The target is a tellurite resistance methyltransferase TehB-like domain-containing protein from Bacillota.

Target sequence: MLAVDISPAGLKKAQKLALKEKVAITTLEANINELILPEKVDIIYSIGTLQYLKPENRKRQFEHFKAFTREGGLHVLFTFIEHPEVEIAPDWGKNEYLYGREELQSYYQDWIMLDTYEYIFDCNSSGIPHRHAARVIIAKKL

Starting minibinder: GDYAVAIAVVKGDRLYVKSYDADSDDDEALAAAVLDLDGRNRRPPDPDALELVLEEDSGLKVVVMTSIKAGYVEPVVMPLALR

Every structure here is computed, so take each effect on binding as a prediction rather than a measurement.

Do A8->V, V63->A and Y72->E together compromise recognition of the target? In the binder's first strand, A8 grazes target M1 and V23. V63, in the fourth, pairs its backbone with target I43 and Y45 and nestles among L2, L37, V41 and I44. Loop residue Y72 lies against target F80, F121, C123 and H132, hydrogen bonding to the last.

Prediction: Yes, recognition is compromised, and we keep the starting design. The variant cannot be placed reliably on the target, so no contacts tell us which substitution is responsible.

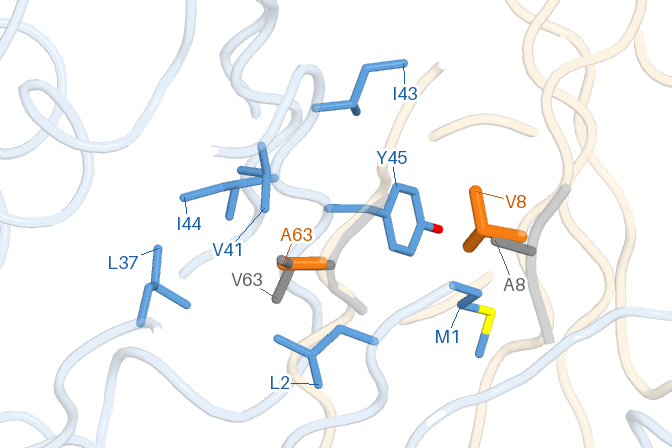
V63->A and A8->V, with old side chains gray, new ones orange, and target residues including M1, L2, V41 and I44 blue. The close-ups each come from a single predicted structure, whose polar contacts are dashed; only those that persist from model to model count as bonds in the text.

Say we engineer S19->H into the binder's second strand, where serine makes no lasting contact with the target. Gain, loss, or no real change in binding?

Prediction: Gain. H19 rests against target Y45 and hydrogen bonds to it, probably because its polar ring reaches a tyrosine that serine cannot. Contacts also shift elsewhere, with binder V53 meeting target E21 and K22. We carry S19->H forward.

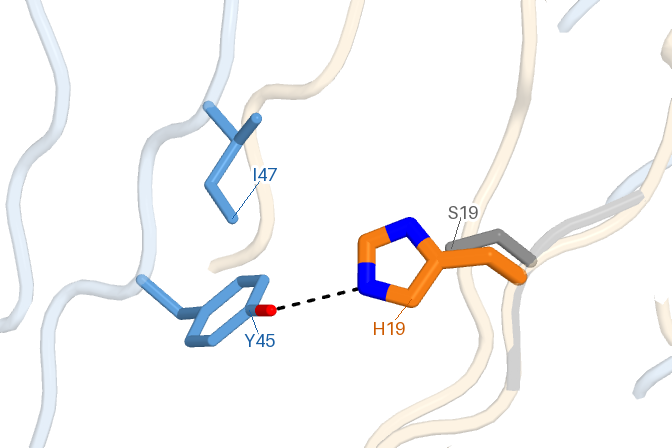
S19->H beside target Y45 and I47.

So if I introduce Y3->L, V62->W and P79->L, does binding go down? Y3, in the first strand, has no stable partner. V62, in the fourth, pairs its backbone with target L2 and touches I43, while loop residue P79 leans on target Y117 and Y119.

Prediction: Yes, it drops sharply, and we keep none of them. No trustworthy bound arrangement emerges. A bulky tryptophan might crowd the paired strands, but its effect is not isolated.

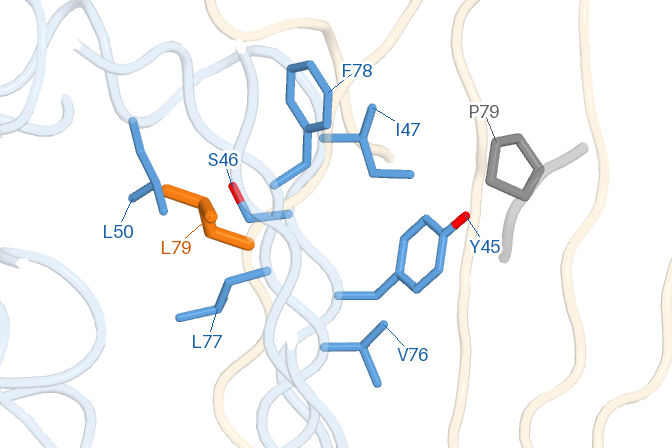
P79->L, with the variant laid onto the earlier design's pose, and target residues including Y45, I47, V76 and F78.

Would you say V63->A alone favours or disfavours binding? The valine sits in a hydrophobic patch formed by target L2, L37, V41 and I44.

Prediction: It does neither, so valine stays. A63 loses target L37 and I44 but keeps L2, V41 and the backbone bonds to I43 and Y45. Strand pairing may matter more here than filling the patch.

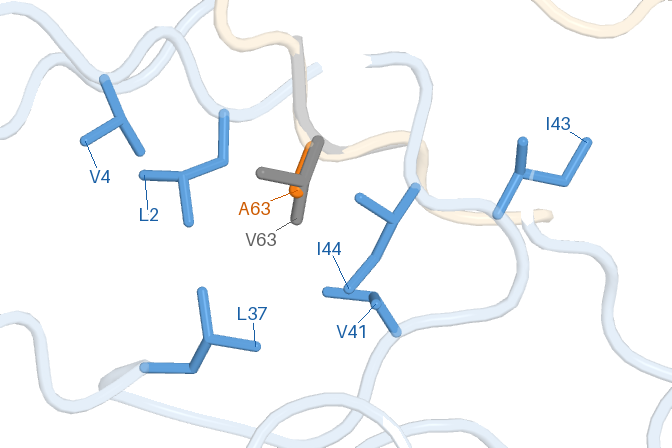
V63->A among target L2, L37, V41 and I44.

Is the variant with R42->P, V63->A and L80->F a weaker or stronger partner for the target? Loop residue R42 forms a salt bridge with target D115, and V63 occupies its hydrophobic patch. L80, also in a loop, touches target Y45 and V76 and makes a backbone hydrogen bond to Y117.

Prediction: Weaker, it appears, and we set it aside. P42 loses the bridge, A63 keeps its pairing, and F80 exchanges the leucine's contacts for target I47 and V136. Since V63->A alone is neutral, suspicion falls on the loop substitutions or the combination.

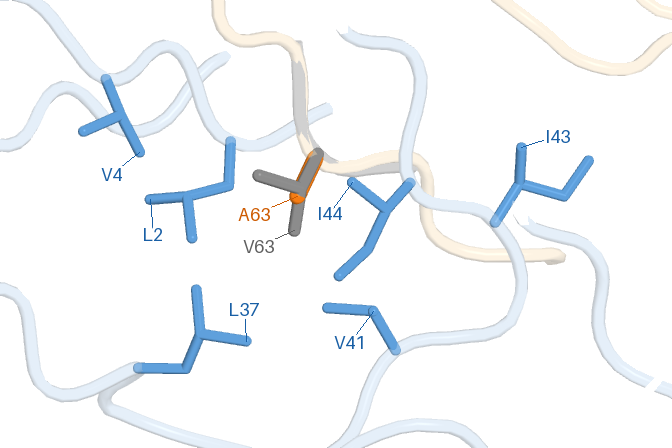
V63->A with target L2, V4, V41 and I43.

Do V10->A, H19->E and L60->K improve binding to the target? V10, in the first strand, brushes target I43, H19 holds target Y45, and loop residue L60 rests on target D42.

Prediction: No, they make binding much worse, and the best design so far stands. A10 has no lasting contact, K60 still touches target D42, and E19 keeps the hydrogen bond to target Y45 without lying against it. The new charges may be poorly accommodated, though these modest contact changes do not explain so large a loss.

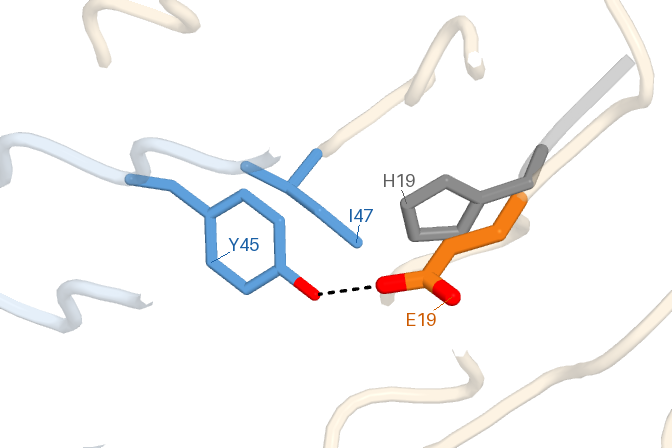
H19->E beside target Y45 and I47.

Does P79->R compromise recognition of the target? This loop proline lies against target Y117 and Y119.

Prediction: No, recognition is essentially unaffected, and we keep proline. R79 still touches target Y119 and makes a backbone hydrogen bond to Y117, suggesting that the proline ring is dispensable.

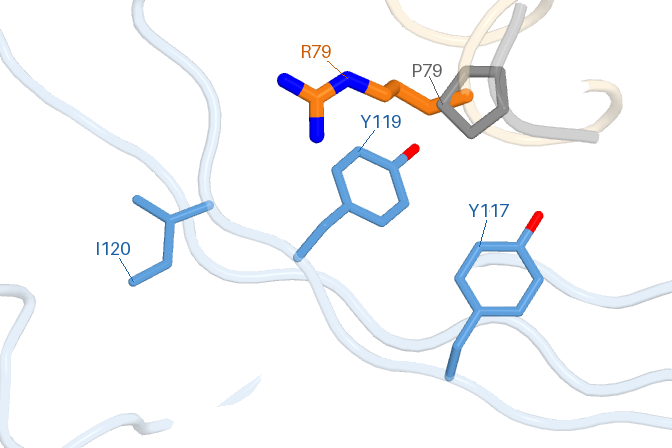
P79->R near target Y117, Y119 and I120.

Say we engineer L80->M into the binder, replacing the leucine that touches target Y45 and V76. Gain, loss, or no real change?

Prediction: No real change, so leucine remains. M80 keeps the backbone bond to target Y117 and settles against V136 instead. A flexible, oily side chain apparently trades one hydrophobic contact for another at little cost.

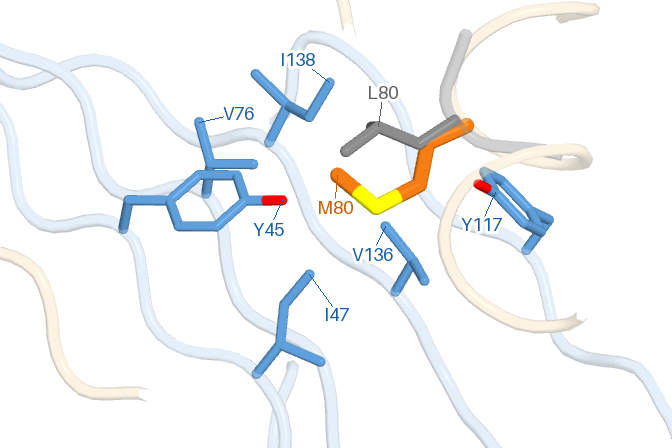
L80->M among target Y45, V76, Y117 and V136.

So if I introduce R42->V, I68->A and P75->Q, does binding go down? R42 bridges to target D115, and I68, in the fifth strand, touches target I47 and F78. Loop residue P75 meets target F121 and makes a backbone hydrogen bond to Y119.

Prediction: No, it holds steady, and the best design so far is unchanged. V42 loses the bridge, A68 retains target I47, and Q75 keeps target F121 while bonding to the backbone of D122. The bridge looks expendable, unless another substitution compensates.

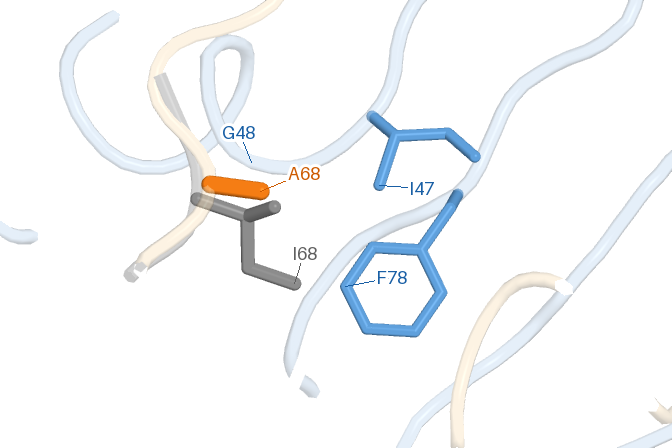
I68->A beside target I47, G48 and F78.

Do I7->F, H19->L and L52->N favour or disfavour binding? I7, in the first strand, contacts A14, L17, A18 and E21 on a target helix, plus M1 and V23. H19 bonds to target Y45, and loop residue L52 skims target E21.

Prediction: They strongly disfavour it, and we drop them. F7 loses target E21 and V23, L19 loses target Y45, and N52 finds no stable partner. Leucine cannot replace histidine's hydrogen bond, and phenylalanine may be too bulky against the helix, but we cannot separate these effects.

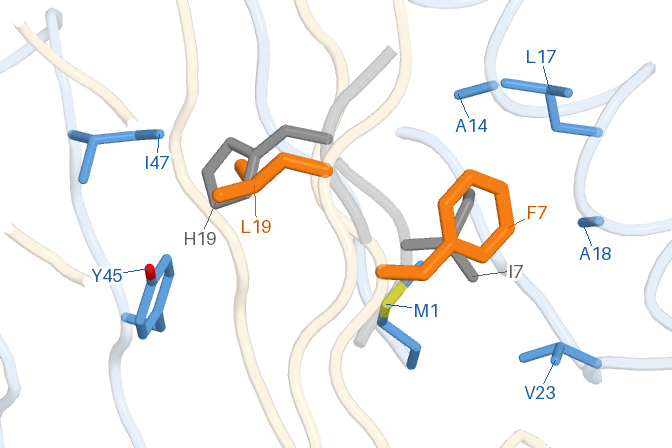
I7->F and H19->L with target A14, L17, A18 and Y45.

Is the D26->S variant a weaker or stronger partner? This loop aspartate makes only glancing contact with target K13.

Prediction: Apparently neither, and aspartate stays. Binder S26 and D21 gain backbone hydrogen bonds to target K13, while binder D27 loses its salt bridge to that lysine. The changes may simply cancel.

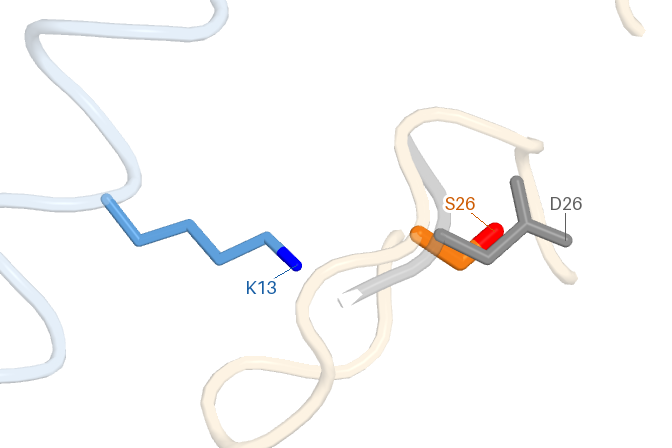
D26->S beside target K13.

Do V5->I, I7->L and V17->A improve binding to the target? In the first strand, V5 touches target G10 and I7 lies along the same helix. V17, in the second, rests on target Y45.

Prediction: Yes, and all three join S19->H in the best design so far. I5 now reaches target K13, A14 and L17 as well as G10, and L7 keeps the helix contacts. A17 still touches target Y45, as binder A8 and L15 now do, while H19 retains only its hydrogen bond. Fuller coverage of the helix and more room around the tyrosine could both help, though no substitution can claim the credit alone.

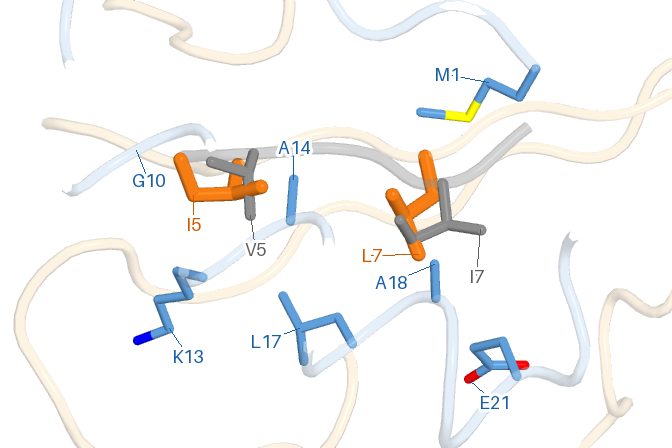
I7->L and V5->I against target G10, K13, A14, L17 and A18.

Does Y72->E alone compromise recognition? In the best design so far, this loop tyrosine no longer has a persistent target contact.

Prediction: Yes, recognition is severely compromised, so tyrosine stays. E72 only grazes target C123 and S125, and contacts shift around binder I5, M65 and T66. That does not readily explain the loss; perhaps the tyrosine supports the loop's shape, or a negative charge is unwelcome here.

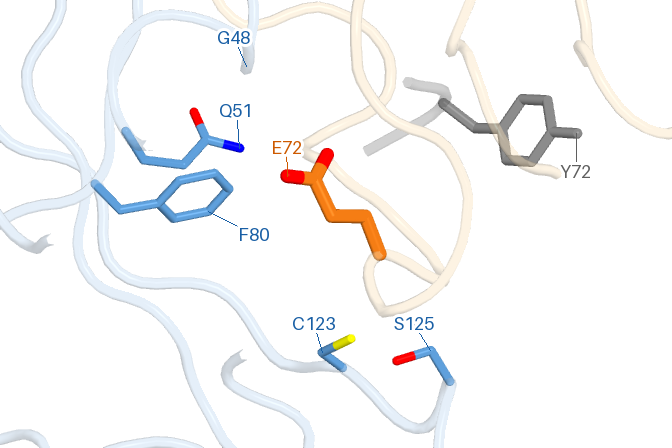
Y72->E, with the old binder laid onto the new pose, near target F80, C123 and S125.

Say we engineer in K61->P, V63->A and P79->R. Gain, loss, or no real change? K61, in the fourth strand, forms a salt bridge with target E39, touches V41 and pairs its backbone with D42 and I43. V63 fills its usual patch, and P79 now has no stable partner.

Prediction: Loss, and nothing carries forward. P61 keeps the pairing but loses target E39, the A63 side chain touches only target V41, and R79 meets target Y117 and Y119. K61->P is the likeliest cause, since the other two are individually neutral in the earlier design.

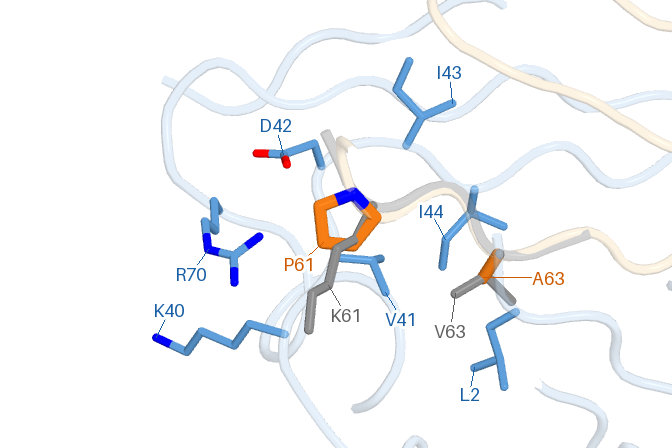
V63->A and K61->P with target L2, V41, D42 and I43.

So if I introduce A17->V with K61->P and P79->R, does binding go down? A17 touches target Y45, K61 bridges to target E39, and P79 makes no lasting contact.

Prediction: Yes, it drops steeply, and we discard the variant. P61 again loses the bridge, and R79 again meets target Y117 and Y119. V17 keeps target Y45, but binder A8 loses it. Restoring valine may compound a cost from proline.

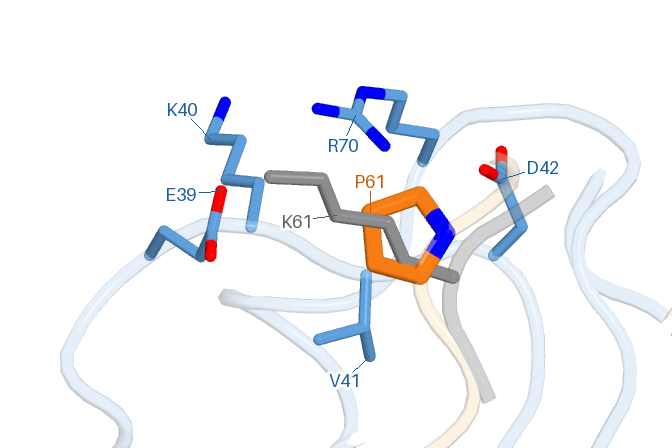
K61->P near target E39, V41 and D42.

Would you expect D26->S, K61->P and V63->A to favour or disfavour binding? D26 brushes target K13, while K61 and V63 pair along the target from D42 to Y45.

Prediction: They strongly disfavour it, and none is kept. S26 makes a backbone bond to target K13, but P61 loses both target E39 and the backbone bond to I43, and the A63 side chain retains only target V41. Proline suits strands poorly, and trimming a nearby side chain may make it harder to tolerate.

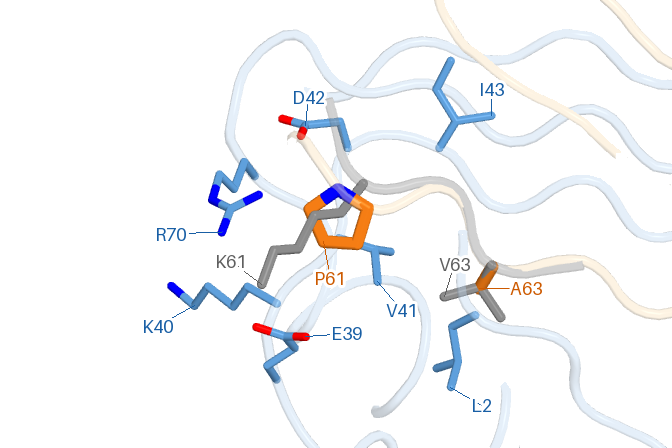
V63->A and K61->P with target E39, V41, D42 and I43.

Is the best design so far a weaker or stronger partner with V63->A alone? The valine still contacts target L2, L37, V41 and I44.

Prediction: Apparently neither, and valine is retained. A63 keeps target L2, V41 and its backbone pairing. This strengthens the inference that K61->P contributes to the preceding losses.

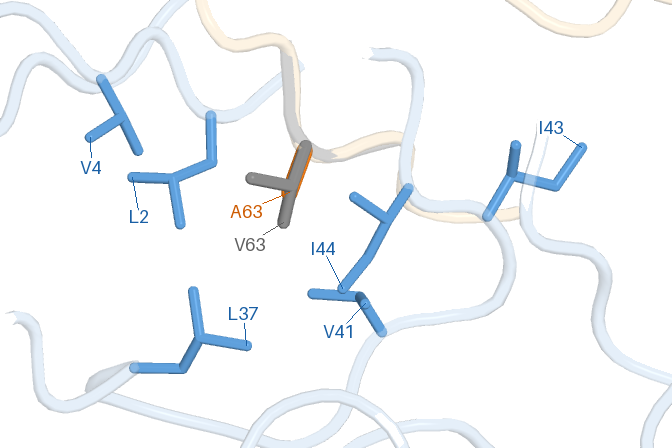
V63->A among target L2, L37, V41 and I44.

The best design overall carries V5->I, I7->L, V17->A and S19->H. It is predicted to bind far better than the starting design, with a confidently modelled interface.

Final sequence: GDYAIALAVVKGDRLYAKHYDADSDDDEALAAAVLDLDGRNRRPPDPDALELVLEEDSGLKVVVMTSIKAGYVEPVVMPLALR

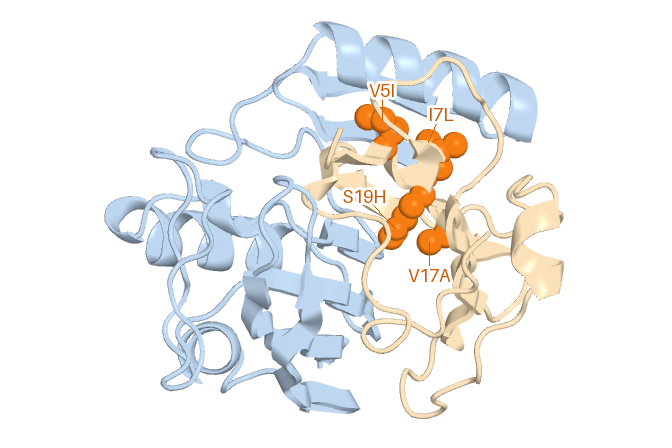
The whole final complex, with the target pale blue, the binder pale orange, and side chains that differ from the start as orange spheres.

What, then, does this target want? The predictions favour a binder strand, K61 through M65, that pairs with target L2 and V4 on one side and D42, I43 and Y45 on the other. Lysine suits binder position 61, opposite target E39, while 63 accepts valine or alanine. They also favour, as a set, isoleucine at binder position 5 and leucine at 7 against the target helix, with a small residue at 17 beside target Y45. Histidine at 19 supplies a hydrogen bond to that tyrosine and is the only substitution predicted to help on its own.

The binder's loops tolerate serine at 26, arginine at 79 or methionine at 80, with no predicted gain. The predictions argue for keeping tyrosine rather than glutamate at 72, even without a persistent contact there, and against proline at 61, although it is never tried alone. More tentatively, since they too appear only in combinations, they disfavour large aromatics at binder positions 7, 62 and 80, proline at 42, and glutamate or leucine at 19.